A nanobody against a Vibrio phosphatase-like domain

A lysine juts from the last helix of the target, a charged side chain among tryptophan, leucine and alanine neighbors. The target is a beta-lactamase hydrolase-like protein phosphatase-like domain-containing protein from Vibrio, possibly just one domain of it, and the binder is a 119-residue nanobody. All structures and substitution effects here come from computer predictions, and none has been measured.

Target sequence: MNITKIAENYSVSPQIAVQDIATIKEMGFDGIVCNRPNGEEQGQPLFDELMLEAANQGIDIVAIPMNGPEVTMPMVEQFNQFMQQHQRVLAFCRTGNRSSIIWKAALAVN

Starting nanobody: QVKLQESGGGLVQPGESLTLSCAVSVRDFHLYLMGWYRQAPGKQREMVASISRSGRTYYLDSVKGRFTVSRDNTKNTVKLQMNSLKPEDTAIYYCNAFRLGLSDAKDYWGQGTQVTVSS

Predicted starting complex, target first:
């Protein structure tokens, strides 16, 4: 896994695998944000597959799918609500870029 | 048209200080997230510091305790105080103004100012 730390409470990565969720829990993350819509790439894990494994590991996960760099207020509100409920969050998309953008957008609304 | 103008870059020795300043010509400056980014040769641009419209700050871990961002909403300026500079801080530093709109974000960049810390 290639994790980039953005802030004490927020890190981003490229696409994760279902088997990575146990490692993410062991690293001390208590929440996961998926910014990648299903079906962007052949062989991409479905969000529901990731959600099932997250439940098995006792780590919370949410989907806030972004089709590109565009961020809407509903996305920001959902993101901020999730961030308020967790202490260390890992977010991912294909490369981590969309996950970085939504974090910047969340800063802007304060 | 929006213009961001950085100033204050230069060549310094390790351990020295610099103050970067950014003059911003936007309407409603007080509603923008203001930020400083840097880009070293061959690397991706990274956020170094930001200050929200409410005054909350963010810092890259490698600069925490050494850099301080501040803003003056009456002069439409943002500053980056850079203390205890290291060769790894060498980069072009860019000012950024960001605001989330109803349908689109406003995301404006300056031309950049070079900071060089001798090794």
């Amino acid at each position: 896994m290639n994790i980039t730390k953005i802030a004490e409470n927020y890190s981003v990565s490229p696409q994760i695998a279902v088997q990575d969720i146990a490692t993410i829990k062991e690293m001390g993350f208590d929440g996961i944000v998926c910014n990648r819509p299903n079906g962007e790439e052949q062989g991409q894990p479905l969000f529901d597959e990731l959600m099932l494994e997250a439940a098995n590991q006792g780590i919370d996960i949410v989907a806030i799918p972004m089709n590109g760099p565009e961020v809407t207020m509903p996305m920001v509100e959902q993101f901020n609500q999730f961030m308020q409920q967790h202490q260390r969050v890992l977010a991912f998309c294909r490369t981590g870029n969309r996950s970085s953008i939504i974090w910047k957008a969340a800063l802007a609304v304060n | 048209q929006v213009k961001l103008q950085e100033s204050g870059g230069g060549l310094v020795q390790p351990g020295e200080s610099l103050t970067l300043s950014c003059a911003v010509s936007v309407r409603d400056f007080h509603l923008y997230l203001m930020g400083w980014y840097r880009q070293a040769p061959g690397k991706q641009r990274e956020m170094v510091a930001s200050i929200s419209r409410s005054g909350r700050t963010y810092y890259l871990d490698s600069v925490k305790g050494r850099f301080t961002v501040s803003r003056d909403n009456t002069k439409n300026t943002v500053k980056l105080q850079m203390n205890s500079l290291k060769p790894e801080d060498t980069a072009i530093y860019y000012c950024n103004a960001f605001r989330l709109g109803l349908s689109d974000a406003k995301d404006y960049w300056g031309q950049g100012t070079q900071v060089t810390v001798s090794s």

Numbering runs sequentially along each chain, without an antibody scheme. The lysine is the target's K104, held by the binder's Y37, N96 and D107. The binder's L33, M47 and F98 lie against the same helix, while Y58 touches the target's W103 and an early strand at I6 and A7. Each variant is built on and compared with the template, the best design so far.

In this binder, L33→F/S54→Y is predicted to reduce binding. L33 in CDR1 rests against the target's L107 and A108, and S54 in CDR2 hydrogen bonds to the backbone of the target's N110. The variant has no reliable placement on the target. Either ring might crowd the end of the helix, but their effects cannot be separated.

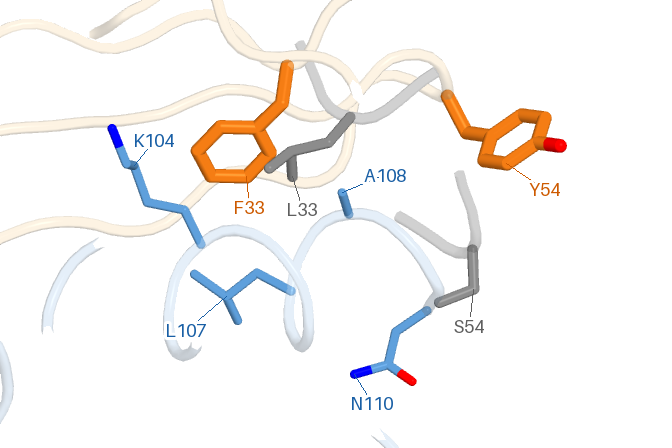
L33→F/S54→Y near the target's K104, L107, A108 and N110, with old side chains gray, new ones orange and target residues blue. Each close-up shows one of several predicted models, with close polar atoms joined by dashes; a bond that most other predictions lack is treated as absent in the text.

The computed verdict on S52→Y/S54→T/L100→V is reduced binding. The binder's S52 only grazes the target's L107 and N110, and L100 in CDR3 touches the target's V71 and M73. No dependable complex emerges. A bulky tyrosine, a disturbed hydrogen bond at 54 or valine's shorter reach could each be responsible.

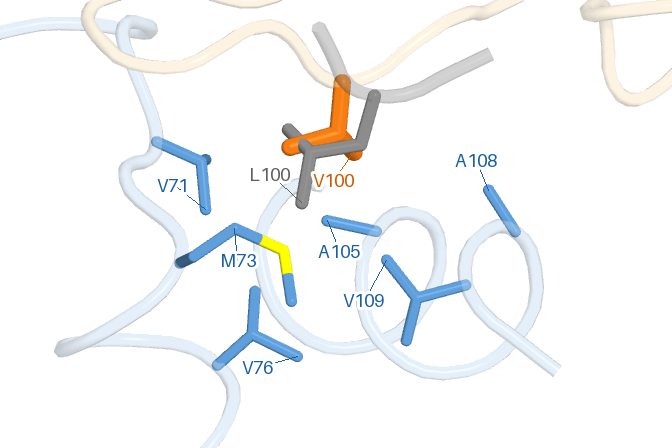
L100→V with the target's V71, M73, A105 and A108.

Introducing F98→I is expected to lower binding. This CDR3 phenylalanine lies across the target's K104, A105 and A108, and with isoleucine the docking becomes uncertain. Alanines leave a shallow surface, which a broad ring probably covers better than a branched chain.

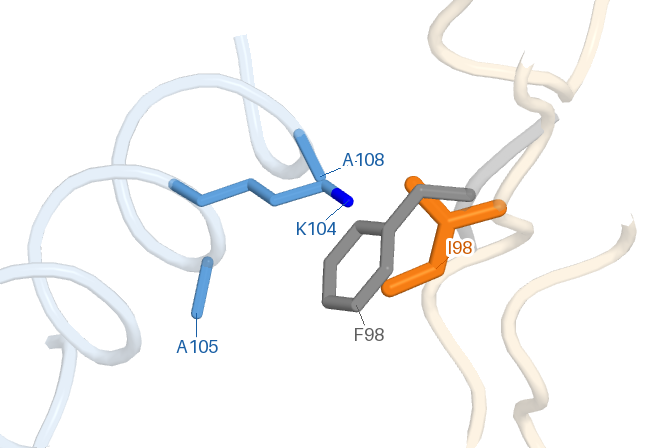
F98→I, laid onto the template's pose, with the target's K104, A105 and A108.

The binder with S50→Y/R56→L should bind less avidly than the template, by prediction. In CDR2, S50 just brushes the target's L107 and R56 its N110. The variant finds no convincing position. A light contact need not mean there is room for a ring, though losing arginine could also matter.

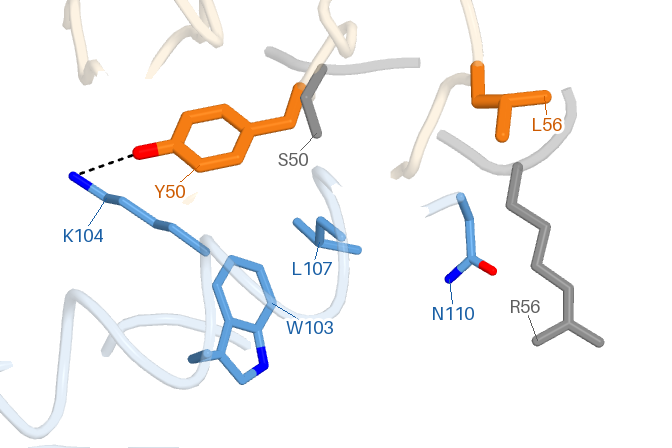
S50→Y/R56→L with the target's W103, K104, L107 and N110.

With S52→N introduced, predicted affinity rises sharply. Where serine made glancing contact, asparagine hydrogen bonds to the backbone of the target's L107 and touches A108. Helix ends expose carbonyl groups, and the longer amide seems well placed to reach one. Nearby, the binder's R56 replaces S54 in bonding to the target's N110 backbone. The binder's Q44 and L60 pick up the target's K5 and E8, while Y58 leaves A7. This variant becomes the template.

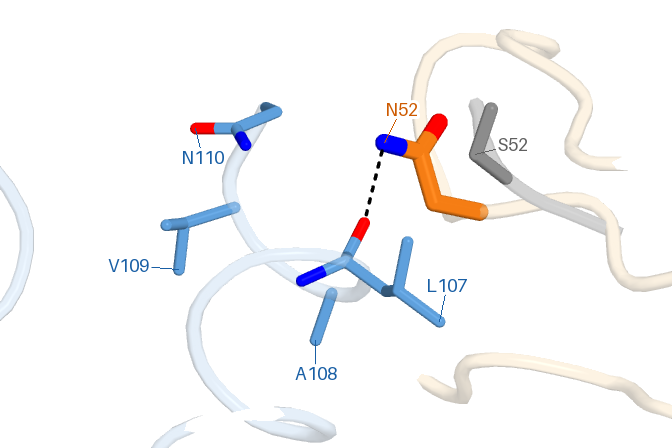
S52→N with the target's L107, A108, V109 and N110.

In this binder, S54→Y alone does not appreciably alter predicted binding. The serine now has no stable partner, and tyrosine adds contact with the target's V109 without evident benefit. The template keeps serine. This tolerance casts suspicion on L33→F in the first variant, although that used a different template.

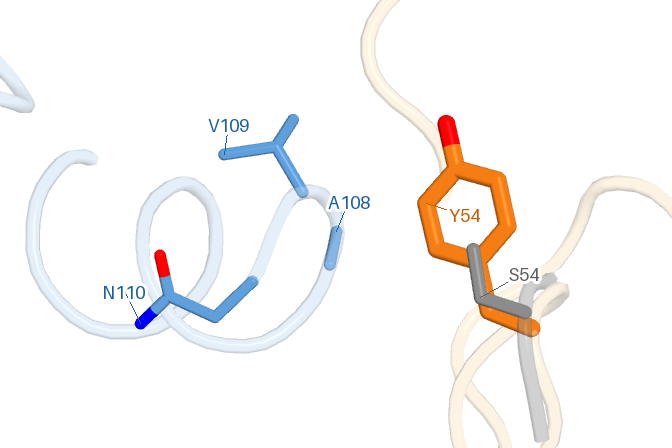
S54→Y with the target's A108, V109 and N110.

The predicted verdict on N52→D/Y58→F/L102→F is greatly reduced binding. In the template, N52 bonds to the target's L107 backbone, Y58 leans on that leucine, and L102 in CDR3 skims the target's E70. The variant cannot be placed with confidence. Aspartate is a plausible culprit, since it normally cannot donate a hydrogen bond to a carbonyl, but it is not tested alone.

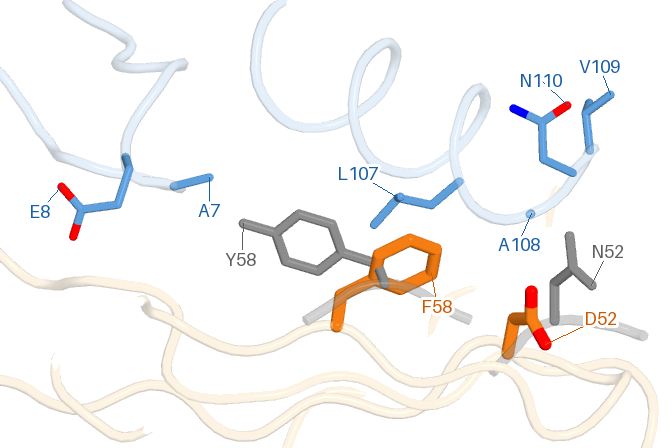
N52→D and Y58→F with the target's A7, E8, L107 and N110.

Introducing L100→I/S103→G is predicted to raise binding. Isoleucine keeps the contact that leucine now makes with the target's A105, and position 103's faint contact shifts from the target's P69 to E70. The binder's Q44 and L60 lose their contacts with the target's K5 and E8. None of this explains the gain, though glycine may let CDR3 settle more comfortably. Both substitutions enter the template.

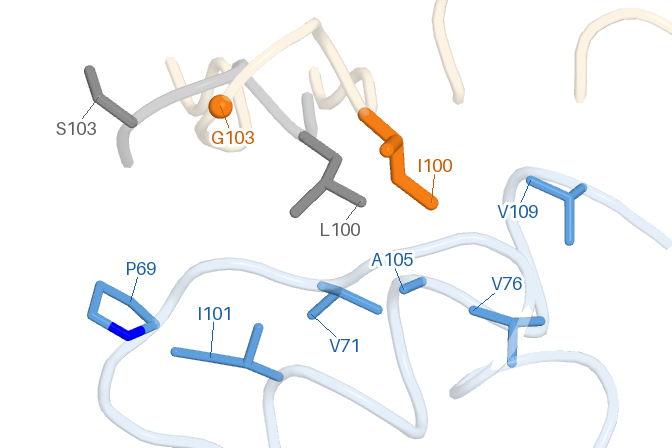
L100→I/S103→G with the target's P69, V71, I101 and A105.

The binder with Y58→E is expected to bind less avidly than the template. Tyrosine touches the target's W103 and L107, whereas glutamate retains only L107. A charged side chain is probably poor cover for this hydrophobic patch.

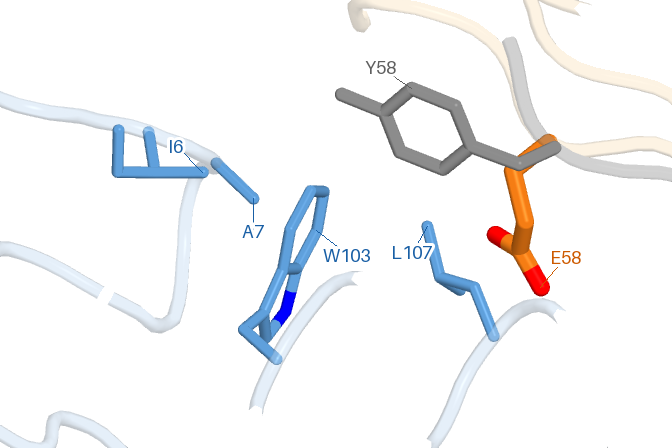
Y58→E with the target's I6, A7, W103 and L107.

With Y58→I/F98→V introduced, modelled affinity falls steeply. The binder gives up one ring against the target's W103 and L107 and another over K104, A105 and A108, and no trustworthy arrangement remains. This fits the earlier result at 98, but leaves the cost of isoleucine at 58 unknown.

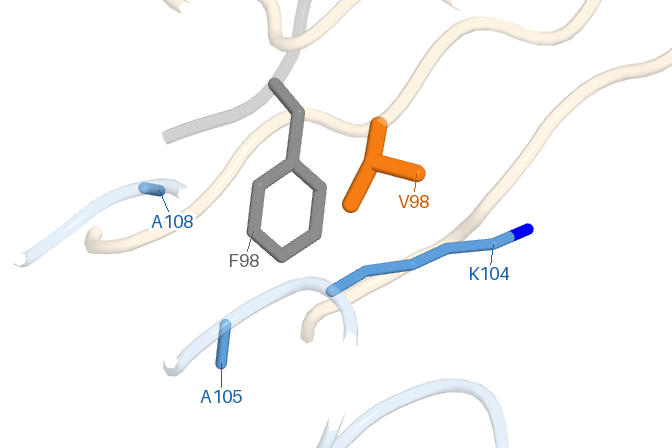
F98→V with the target's K104, A105 and A108.

In this binder, S54→Y/Y58→F/K106→Y boosts predicted binding. Y54 again meets the target's V109, and F58 keeps W103 and L107 while adding A7. Position 106 in CDR3 has no lasting contact before or after, and the binder's D104 comes near the like-charged E70 of the target. Dropping the hydroxyl at 58 may let the ring nestle between strand and helix, but no substitution can claim the credit alone. All three join the template.

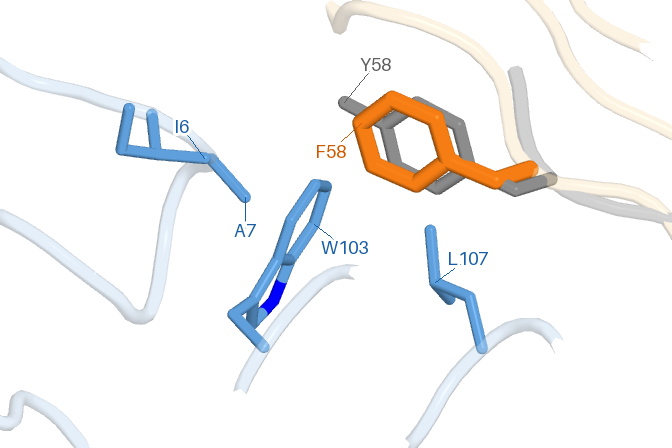
Y58→F with the target's I6, A7, W103 and L107.

The computed verdict on F58→I/F98→V is much weaker binding. F58 spans the target's A7, W103 and L107, and F98 still covers the helix around K104. With both replaced, the docking is again unreliable, suggesting that smaller hydrophobic side chains cannot stand in for this pair of rings.

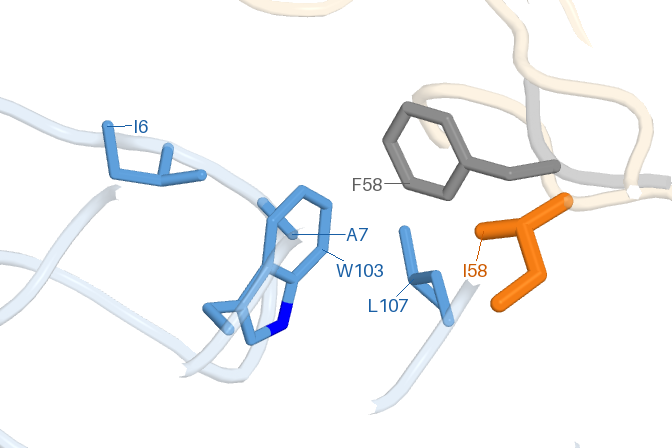
F58→I with the target's I6, A7, W103 and L107.

Introducing H30→S/F58→E/D104→I is expected to lower binding. Position 30 in CDR1 stays clear of the target. E58 keeps the target's L107 but loses A7 and W103, while I104 trades a possible repulsion for contact with the target's P69 and E70. The binder's L33, Q44 and F98 gain contacts, but Y37 loses its hydrogen bond to the target's K104. The decline agrees with the earlier glutamate at 58, though I104 may contribute.

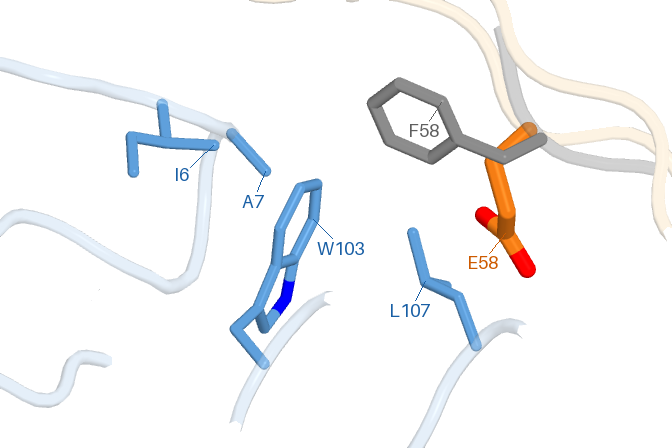
F58→E with the target's I6, A7, W103 and L107.

The binder with M34→L/D104→I is predicted to bind less avidly than the template. Neither residue at 34 in CDR1 engages the target. I104 removes the charge near the target's E70 but finds no regular partner, and the binder's I100 gains the target's V71. The contacts offer no reason for the decline.

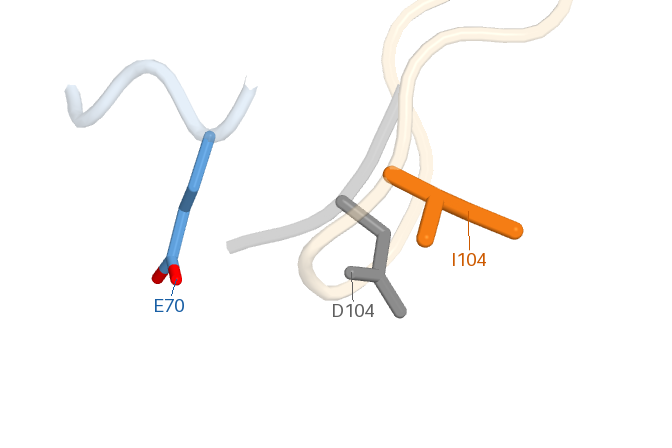
D104→I with the target's E70.

With H30→S/M34→L introduced, predicted affinity holds steady. Neither position has a persistent contact before or after, though the binder's Q44 now touches the target's T4. The template stays. This points to D104→I as the likelier cause of the previous loss, perhaps because aspartate helps shape CDR3.

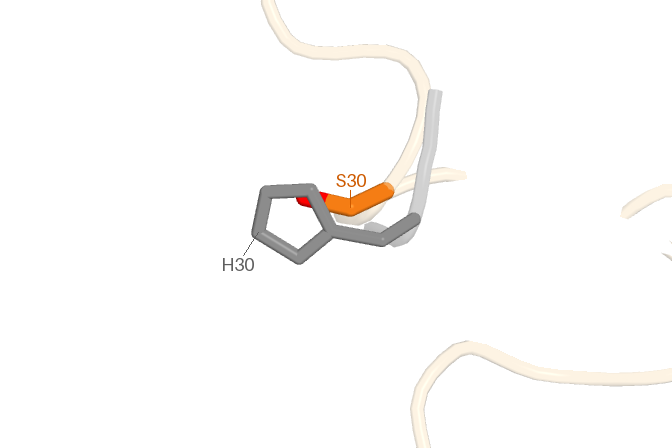
H30→S, with no target residue close enough to draw.

In this binder, L102→R leaves predicted binding about the same. Neither side chain keeps contact with the target, so the new charge apparently finds no partner, and leucine stays.

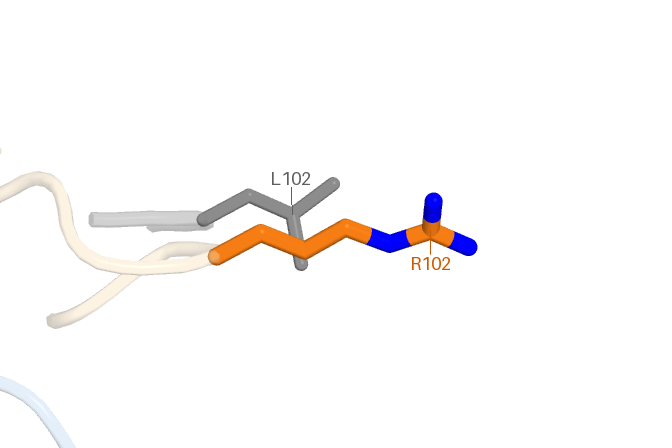
L102→R, with no target residue close enough to draw.

The computed verdict on T57→L is essentially unchanged binding. Neither residue at this CDR2 position engages the target. The binder's Q44 gains the target's T4 and its D104 moves away from E70, to no clear effect, so threonine stays.

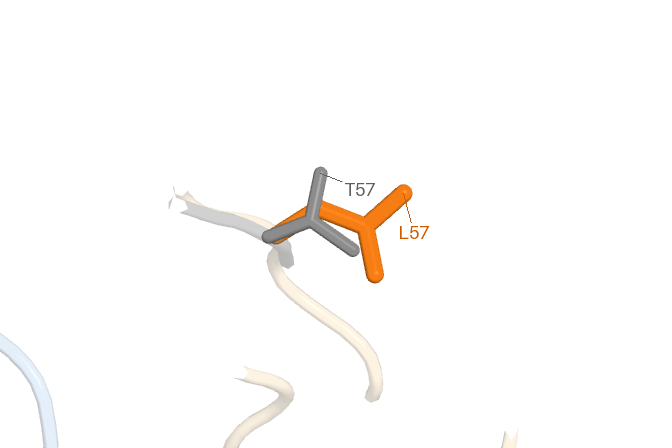
T57→L, with no target residue close enough to draw.

The best design carries S52→N/S54→Y/Y58→F/L100→I/S103→G/K106→Y. Its interface is modelled with confidence, and it is predicted to bind far better than the starting nanobody.

Final nanobody: QVKLQESGGGLVQPGESLTLSCAVSVRDFHLYLMGWYRQAPGKQREMVASINRYGRTFYLDSVKGRFTVSRDNTKNTVKLQMNSLKPEDTAIYYCNAFRIGLGDAYDYWGQGTQVTVSS

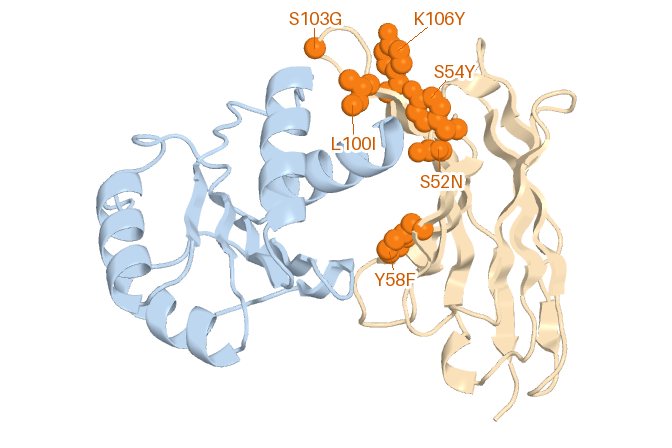
The final complex, with the target pale blue, the binder pale orange and side chains that differ from the start as orange spheres.

For this target, the predictions favor a binder that covers the last helix and meets the polar groups along it. Asparagine at binder position 52 is the clearest gain, bonding in the final design to the backbone of the target's L107 and N110. Aromatic rings are favored at 98, over the target's K104, A105 and A108, and at 58, against A7, W103 and L107. The binder's Y37, N96 and D107 supply hydrogen bonds and a salt bridge to K104, though they were never varied, and L33, M47, Y54 and I100 add hydrophobic cover.

The predictions argue against glutamate at 58 and smaller branched side chains at 98. Less certainly, since these came with other substitutions, they disfavor aspartate at 52, rings at 33, 50 or 52, and isoleucine at 104, even though it removes an apparent charge conflict. The substitutions tried at 30, 34 and 57, and arginine at 102, offer no predicted gain.